Mutating a nanobody against a bacterial calcium-binding protein

The target is a calcium-binding protein from a Betaproteobacteria bacterium, possibly a single domain of it. The site spans several helices and neighbouring loops and strands.

Target sequence: MQGLLEEMQQCKSVKACIDFALTDAYGEYEHASAWLTCIETMFGRFDRVRLMGEQVALQGFNLENELTVVVVCRKGKRRACIALDSVEFPDITPIEARWLKAWRKSSRGVA

Starting nanobody sequence: QVQLVETGGGSVQAGDSLTLSCAASERIDDFLRMGWYRQVPGKEREPVAALNVLYGRTNYADSVEGRFTISRDNAKNTMYLRMSSLKPEDTAVYYCAARKPRRGAYASLYWGQGTQVTVSS

Structure prediction before any mutation:
Amino acid sequence: MQGLLEEMQQCKSVKACIDFALTDAYGEYEHASAWLTCIETMFGRFDRVRLMGEQVALQGFNLENELTVVVVCRKGKRRACIALDSVEFPDITPIEARWLKAWRKSSRGVA
Amino acid sequence: QVQLVETGGGSVQAGDSLTLSCAASERIDDFLRMGWYRQVPGKEREPVAALNVLYGRTNYADSVEGRFTISRDNAKNTMYLRMSSLKPEDTAVYYCAARKPRRGAYASLYWGQGTQVTVSS
């Protein structure tokens, strides 16, 4: 069993998620790396996401410019890196929604 | 400390096949993600293939899809990149990389030393 995923699922508030994700992380690059790890761990289970109402294949997650969490999406032969806040994960659980809210709050809309 | 050791690089002719190995100092299942990157001198390192260990998903760069296959042997703690239909454009230093599922400041990407692949026309 993936221990990090299990620990993330035990975070009961947005604040707990942020505190967990950013444990001993003090610089912006450490914050970005920490968020990438948490996001990939919890949301990597999705095969597809919705982008502007269209279903596209989820291929993974990455950091753009070492600071911005992006989703690697594919539709046919086209591959694109899309801002995390621009994709919709279908049928997310309340815990997953909490983690997205935590990421948004920590990032404060910074892209 | 995670150690990754690439082997299997070399010089081949266009159209040939070559398999790279990445031996890890830990079980493959201890990682969140493993993958292959490559770098041509003077250019940035670029992703080639990735294996999401937790969910078992693979993905490939457009330039190698259909020609390269990432796989693993859990008993040997080894990830592979099987490269077929090689082209001169595939010439690069190939790096194995892995990310552990750790929170906070301990979320990091570990790299191997690199192995040279040279494809002659």

All structures and outcomes here are computed predictions, not laboratory measurements. Residues are numbered sequentially along each chain, not by an antibody scheme.

At the start, all three of the nanobody's binding loops reach the site: CDR1 at target Thr37 and Glu40, CDR2 around target Gly44 to Asp47, and CDR3 around target Phe20 to Ala25 and Ser33. Each round mutates the parent, meaning the best nanobody so far.

1. Arg103Lys/Ser108Asn leaves the prediction about level, and the parent stays. Arg103 rests against target Phe20 and Thr23, whereas lysine only grazes target Thr23 and Asp24. Position 108 loses a marginal contact. New hydrogen bonds from binder Arg57 and Arg102 to the target backbone may compensate.

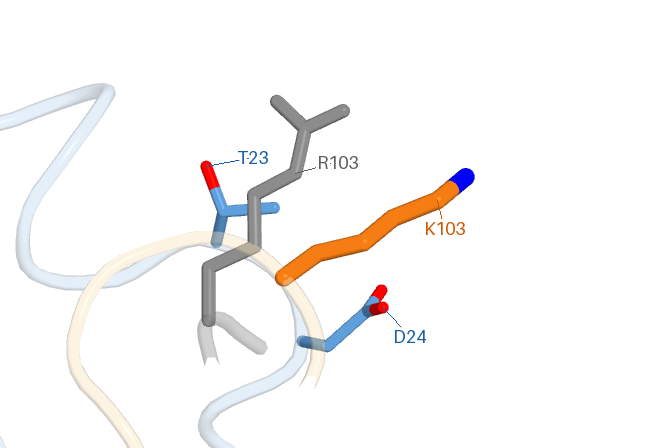
Arg103Lys near target Thr23 and Asp24, with the old binder laid onto the new pose, the old side chain gray, the new one orange and target residues blue. Only one of the repeated predictions is pictured each time, with dashes for its possible hydrogen bonds; some don't hold up in repeat predictions, and the text doesn't count them.

2. Gly56Asp/Ala105Pro is predicted to impair binding. Position 56 makes no lasting contact either way. Proline adds packing against target Glu30 but loses alanine's backbone hydrogen bond with target Thr23, plausibly because its ring restricts the backbone and leaves no amide hydrogen.

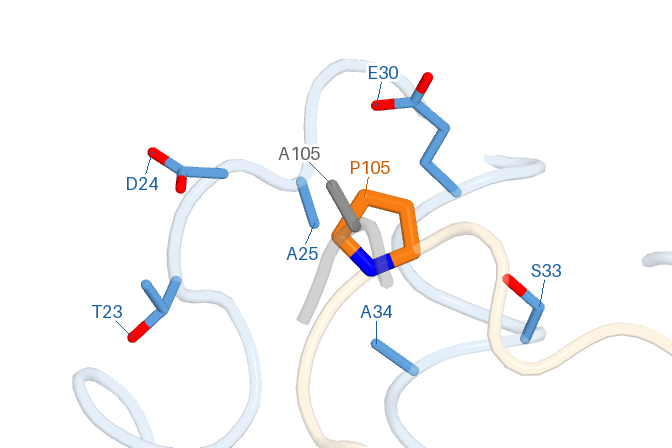
Ala105Pro among target Thr23, Asp24, Ala25 and Glu30.

3. With Arg57Lys/Ala105Pro, the modelled interface deteriorates. Lysine preserves arginine's contacts, but the bond to target Thr23 disappears again, as does binder Arg99's hydrogen bond to target Ser33. Both losses also occur in round 2, casting suspicion on the proline.

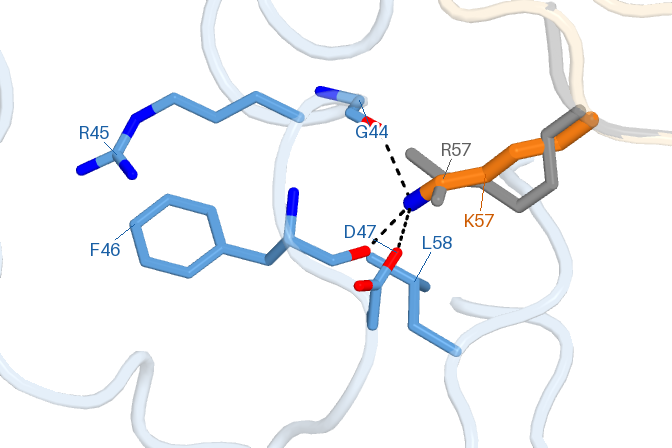
Arg57Lys beside target Gly44 to Asp47 and Leu58.

4. Arg57Lys alone comes out ahead in the prediction and becomes the parent. Like arginine, lysine hydrogen-bonds to the backbone of target Gly44 and Phe46 and forms a salt bridge with target Asp47, so the contacts do not explain the gain. The comparison does isolate Ala105Pro as the liability in round 3.

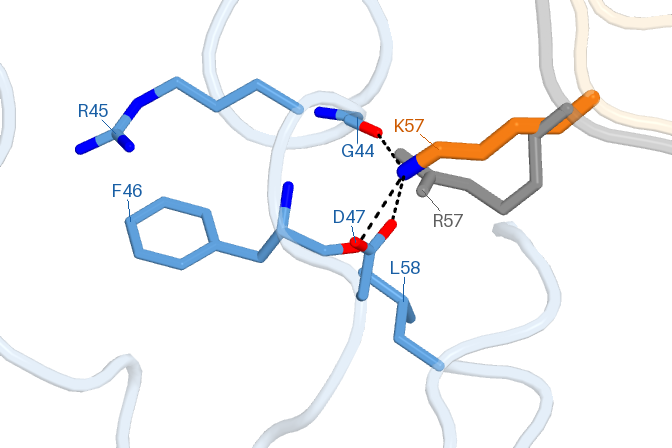
Arg57Lys with target Gly44, Arg45, Phe46 and Asp47.

5. Tyr106Phe is expected to hurt binding and is dropped. In this parent, tyrosine only brushes target Asp24, and phenylalanine finds no stable partner. The hydroxyl may offer a weak polar interaction in this arrangement of the loop.

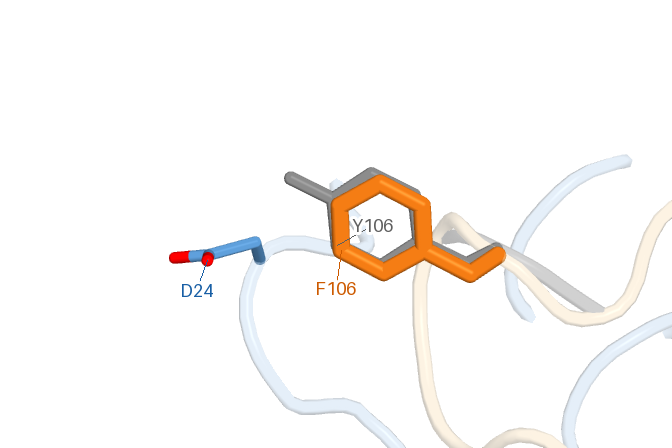
Tyr106Phe near target Asp24.

6. Asp29Ile/Val53Tyr/Arg99Asn falls far behind in the prediction. Positions 29 and 53 still just skim target Met1, while the shorter Asn99 loses the hydrogen bond to target Ser33. The nanobody shifts, giving up packing on target Leu4, Thr41 and Gln59 despite new contacts elsewhere. No single mutation can be blamed.

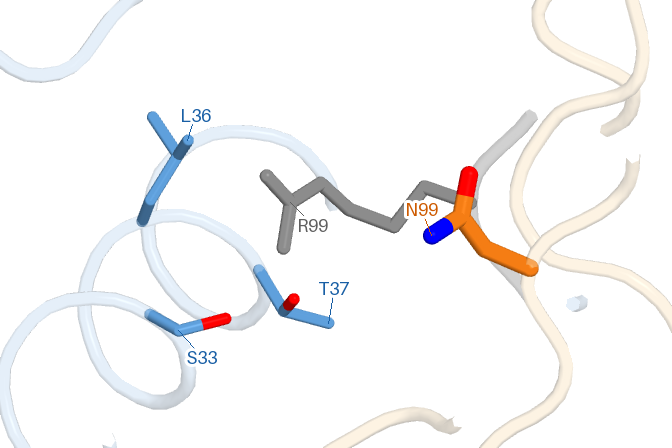
Arg99Asn beside target Ser33, Leu36 and Thr37.

7. Arg102Val is predicted to impair binding. Either side chain makes only glancing contact with target Leu4 and Thr37, but binder Ala105 loses its backbone bond with target Thr23 and its packing on target Asp24. The cost is probably indirect, through the way CDR3 sits.

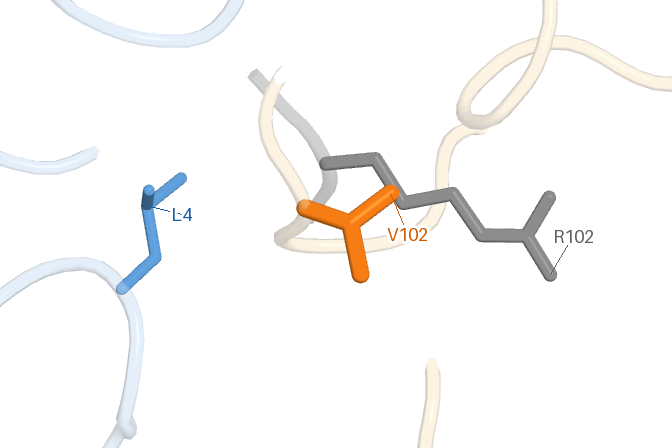
Arg102Val near target Leu4.

8. Arg33Ile/Tyr106Phe comes out behind in the prediction. Isoleucine lies against target Glu40 but cannot reproduce arginine's salt bridge to it, or the hydrogen bond to the backbone of target Phe61. Phe106 again has no partner, and since it is unfavorable alone in this parent, the share due to Arg33Ile is unclear.

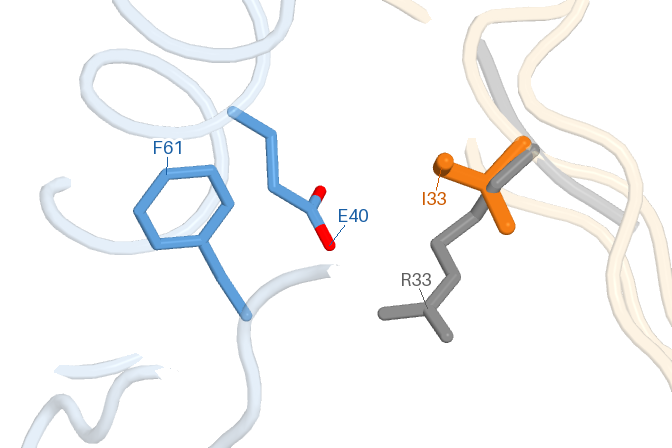
Arg33Ile beside target Glu40 and Phe61.

9. With Leu54Phe/Tyr55Pro/Arg103Lys, the modelled interface deteriorates sharply. The nanobody cannot be placed reliably, so its new contacts are unknown. In the parent, Leu54 lies against target Met1 and Thr41, while Tyr55 bonds to the backbone of target Thr41 and covers target Gly44 and Arg45. Proline could disrupt this part of CDR2, though its effect is not isolated.

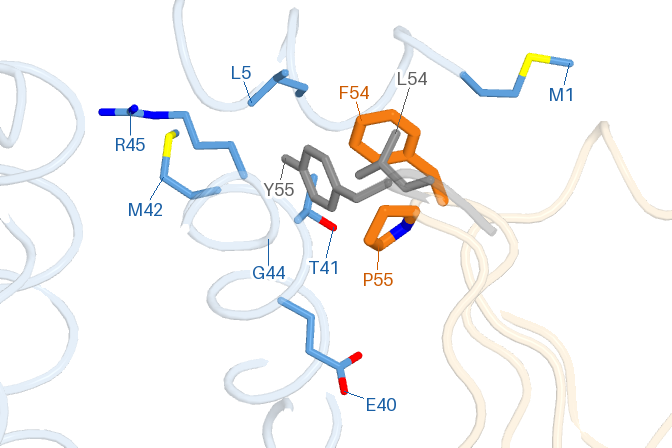
Tyr55Pro and Leu54Phe with target Met1, Thr41, Gly44 and Arg45.

10. Asn59Gln/Arg99Asp/Arg102Ile makes little difference to predicted binding and is not kept. The binder's glutamine retains asparagine's hydrogen bond and packing with target Gln59, while Asp99 and Ile102 have no steady partners. The nanobody repositions, and new CDR1 contacts with target Met1 may offset the losses. Arg99 is therefore replaceable in at least this setting.

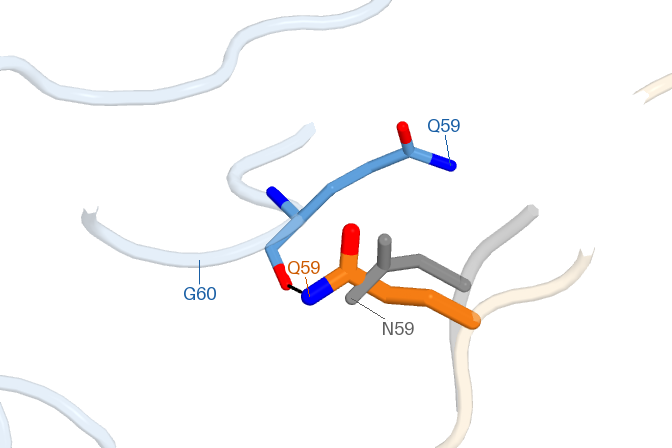
Binder Asn59Gln beside target Gln59 and Gly60.

11. With Pro101Val/Tyr106Phe, the modelled interface improves, and both mutations enter the parent. Valine gives up proline's packing on target Met1 and Leu4, but Phe106 now settles against target Glu30 and Ser33. Given round 5, a reasonable inference is that removing the proline lets CDR3 rearrange and bring the aromatic ring onto the helix.

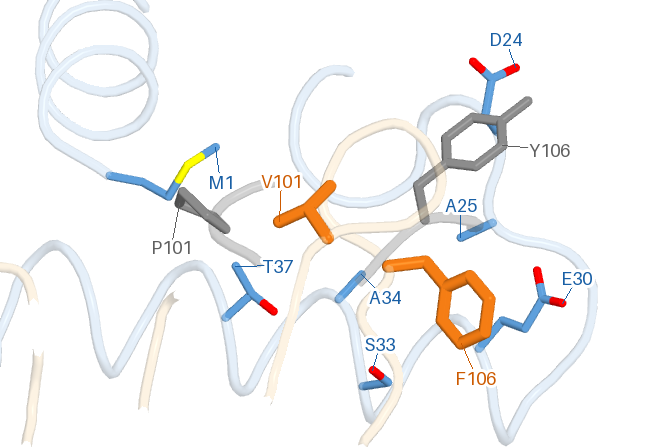
Tyr106Phe and Pro101Val among target Met1, Glu30, Ser33 and Thr37.

12. Arg33Ile alone is expected to hurt binding badly. The salt bridge with target Glu40 gives way to a faint touch. With no other mutation involved, this is good evidence that the acidic side chain favors arginine's positive charge opposite it.

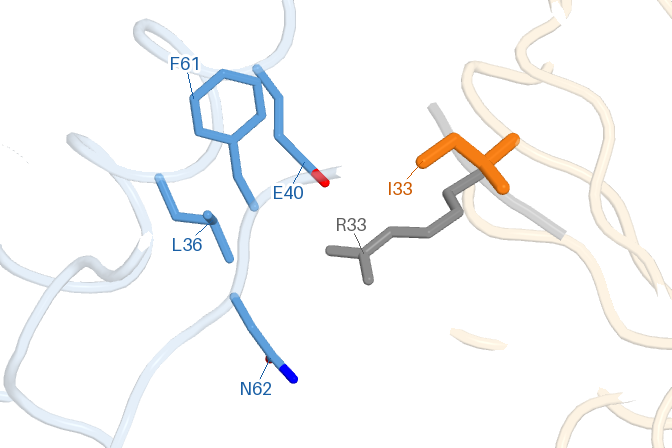
Arg33Ile with target Leu36, Glu40, Phe61 and Asn62.

13. Phe31Leu/Asn59Leu/Arg103Asn is predicted to impair binding severely. Asn103 still bonds to target Asp24 but lacks arginine's salt bridge with target Glu30 and its packing on target Tyr26. Leu59 rests against target Gln59 and Val72 but loses the hydrogen bond to the target backbone, while position 31 stays peripheral. Either polar loss could matter.

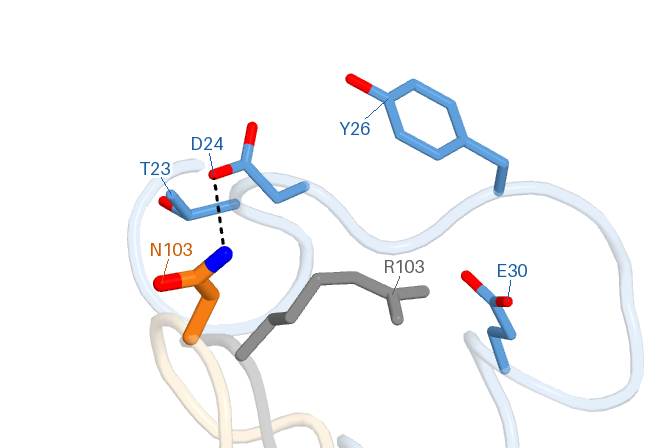
Arg103Asn among target Thr23, Asp24, Tyr26 and Glu30.

14. Arg102Val/Ser108Leu/Leu109Thr is expected to help and is carried forward. None of these positions holds a target contact before or after, so the benefit appears indirect. Elsewhere, binder Tyr60 gains a backbone hydrogen bond to target Arg74, and binder Arg33 and Asp62 gain packing on target Glu40 and Lys77, respectively. Arg102Val, unfavorable in round 7, is acceptable in this company.

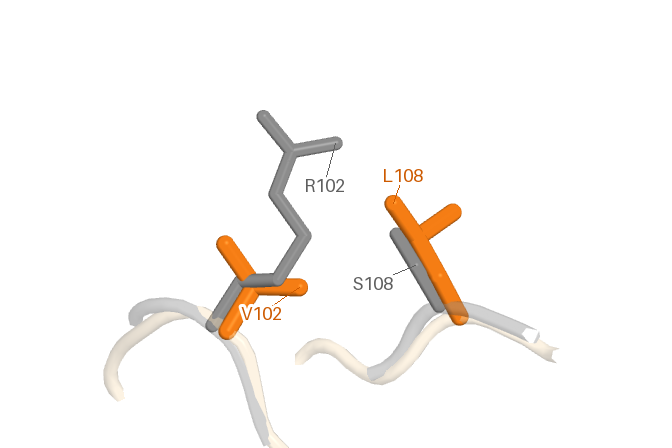
Arg102Val and Ser108Leu, with no target residue near enough to draw.

15. Arg33Lys/Asn52Arg/Ala105Ile comes out far behind in the prediction. Arg52 adds hydrogen bonds to the backbone of target Gly44 and Gln59, and Ile105 extends onto target Phe20, Ala21 and Cys38. Lys33, however, loses the salt bridge with target Glu40 and the bond to target Phe61. Charge alone may not replace arginine's reach, though the other mutations could contribute.

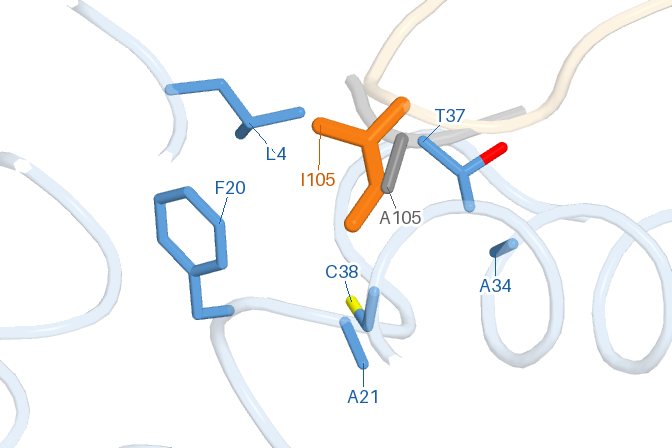
Ala105Ile among target Phe20, Ala21, Ala34, Thr37 and Cys38.

16. Lys57Arg leaves predicted binding essentially unchanged, so lysine stays. Arginine keeps the bonds to the backbone of target Gly44 and Arg45, loses the one to target Phe46, and meets target Asp47 without a salt bridge. Lysine's earlier advantage seems to depend on context.

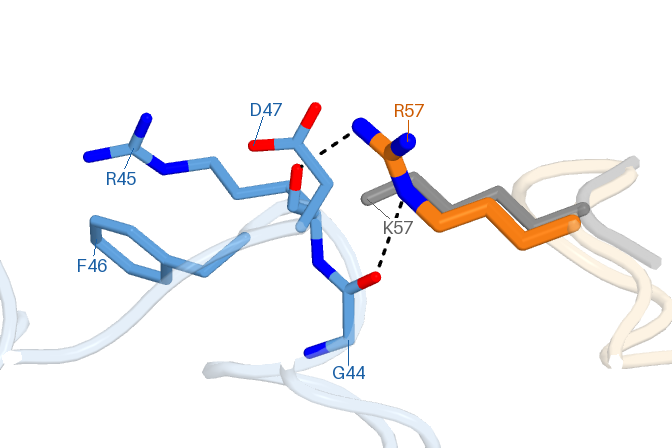
Lys57Arg beside target Gly44 to Asp47.

17. Asp29Trp neither helps nor hurts appreciably in the prediction, and the parent stands. Both residues only graze target Met1, which suggests that this position lies at the rim, where size and charge matter little.

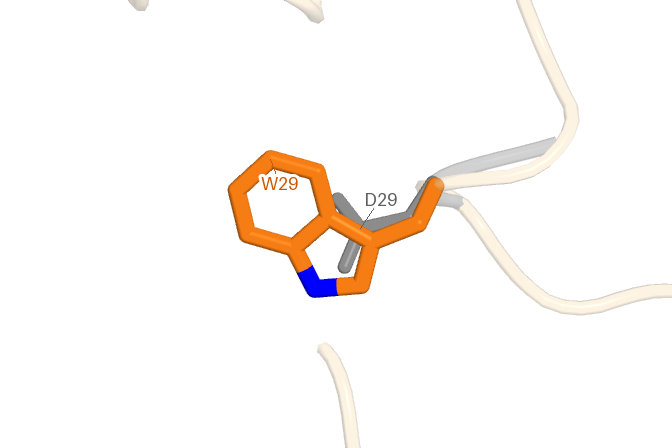
Asp29Trp, with no target residue close enough to show.

The best design is the one from round 14, which carries Arg57Lys/Pro101Val/Arg102Val/Tyr106Phe/Ser108Leu/Leu109Thr. It comes out far ahead of the start in the prediction, and its interface is modelled with confidence.

Final nanobody sequence: QVQLVETGGGSVQAGDSLTLSCAASERIDDFLRMGWYRQVPGKEREPVAALNVLYGKTNYADSVEGRFTISRDNAKNTMYLRMSSLKPEDTAVYYCAARKVVRGAFALTYWGQGTQVTVSS

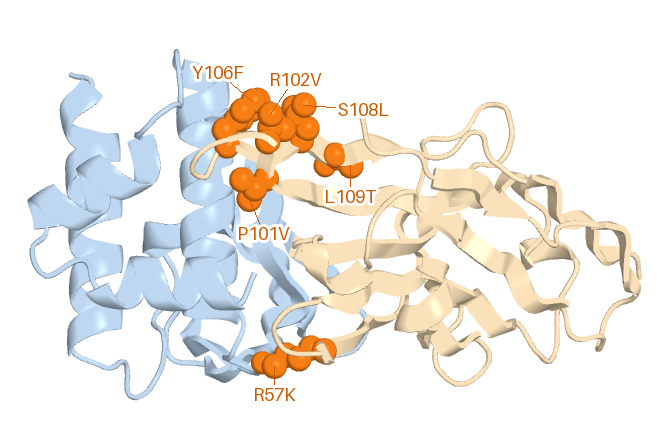
The final complex, with the target pale blue, the nanobody pale orange and side chains that differ from the start as orange spheres.

The predictions most clearly favor arginine at binder position 33, pairing with target Glu40 and the backbone of target Phe61. In CDR2 they favor lysine or arginine at 57, facing the backbone around target Gly44. Less directly, they support an amide side chain at 59 and keeping Leu54 and Tyr55 for packing.

In CDR3, the favored arrangement sets Arg103 against target Glu30, a small Ala105 against target Ala34 and Thr37, and Phe106 on the same helix when Val101 accompanies it. Binder Arg99 also bonds along that helix and to target Glu40, while the framework's acidic Asp62 and Glu65 pair with target Arg74.

The predictions argue against a hydrophobic replacement for binder Arg33 and proline at 105. Proline at 55 and lysine at 33 are suspect too, though seen only in combinations. Mutations at binder positions 102 and 106 are best judged with the rest of CDR3, because their predicted effects appear to depend on the surrounding loop.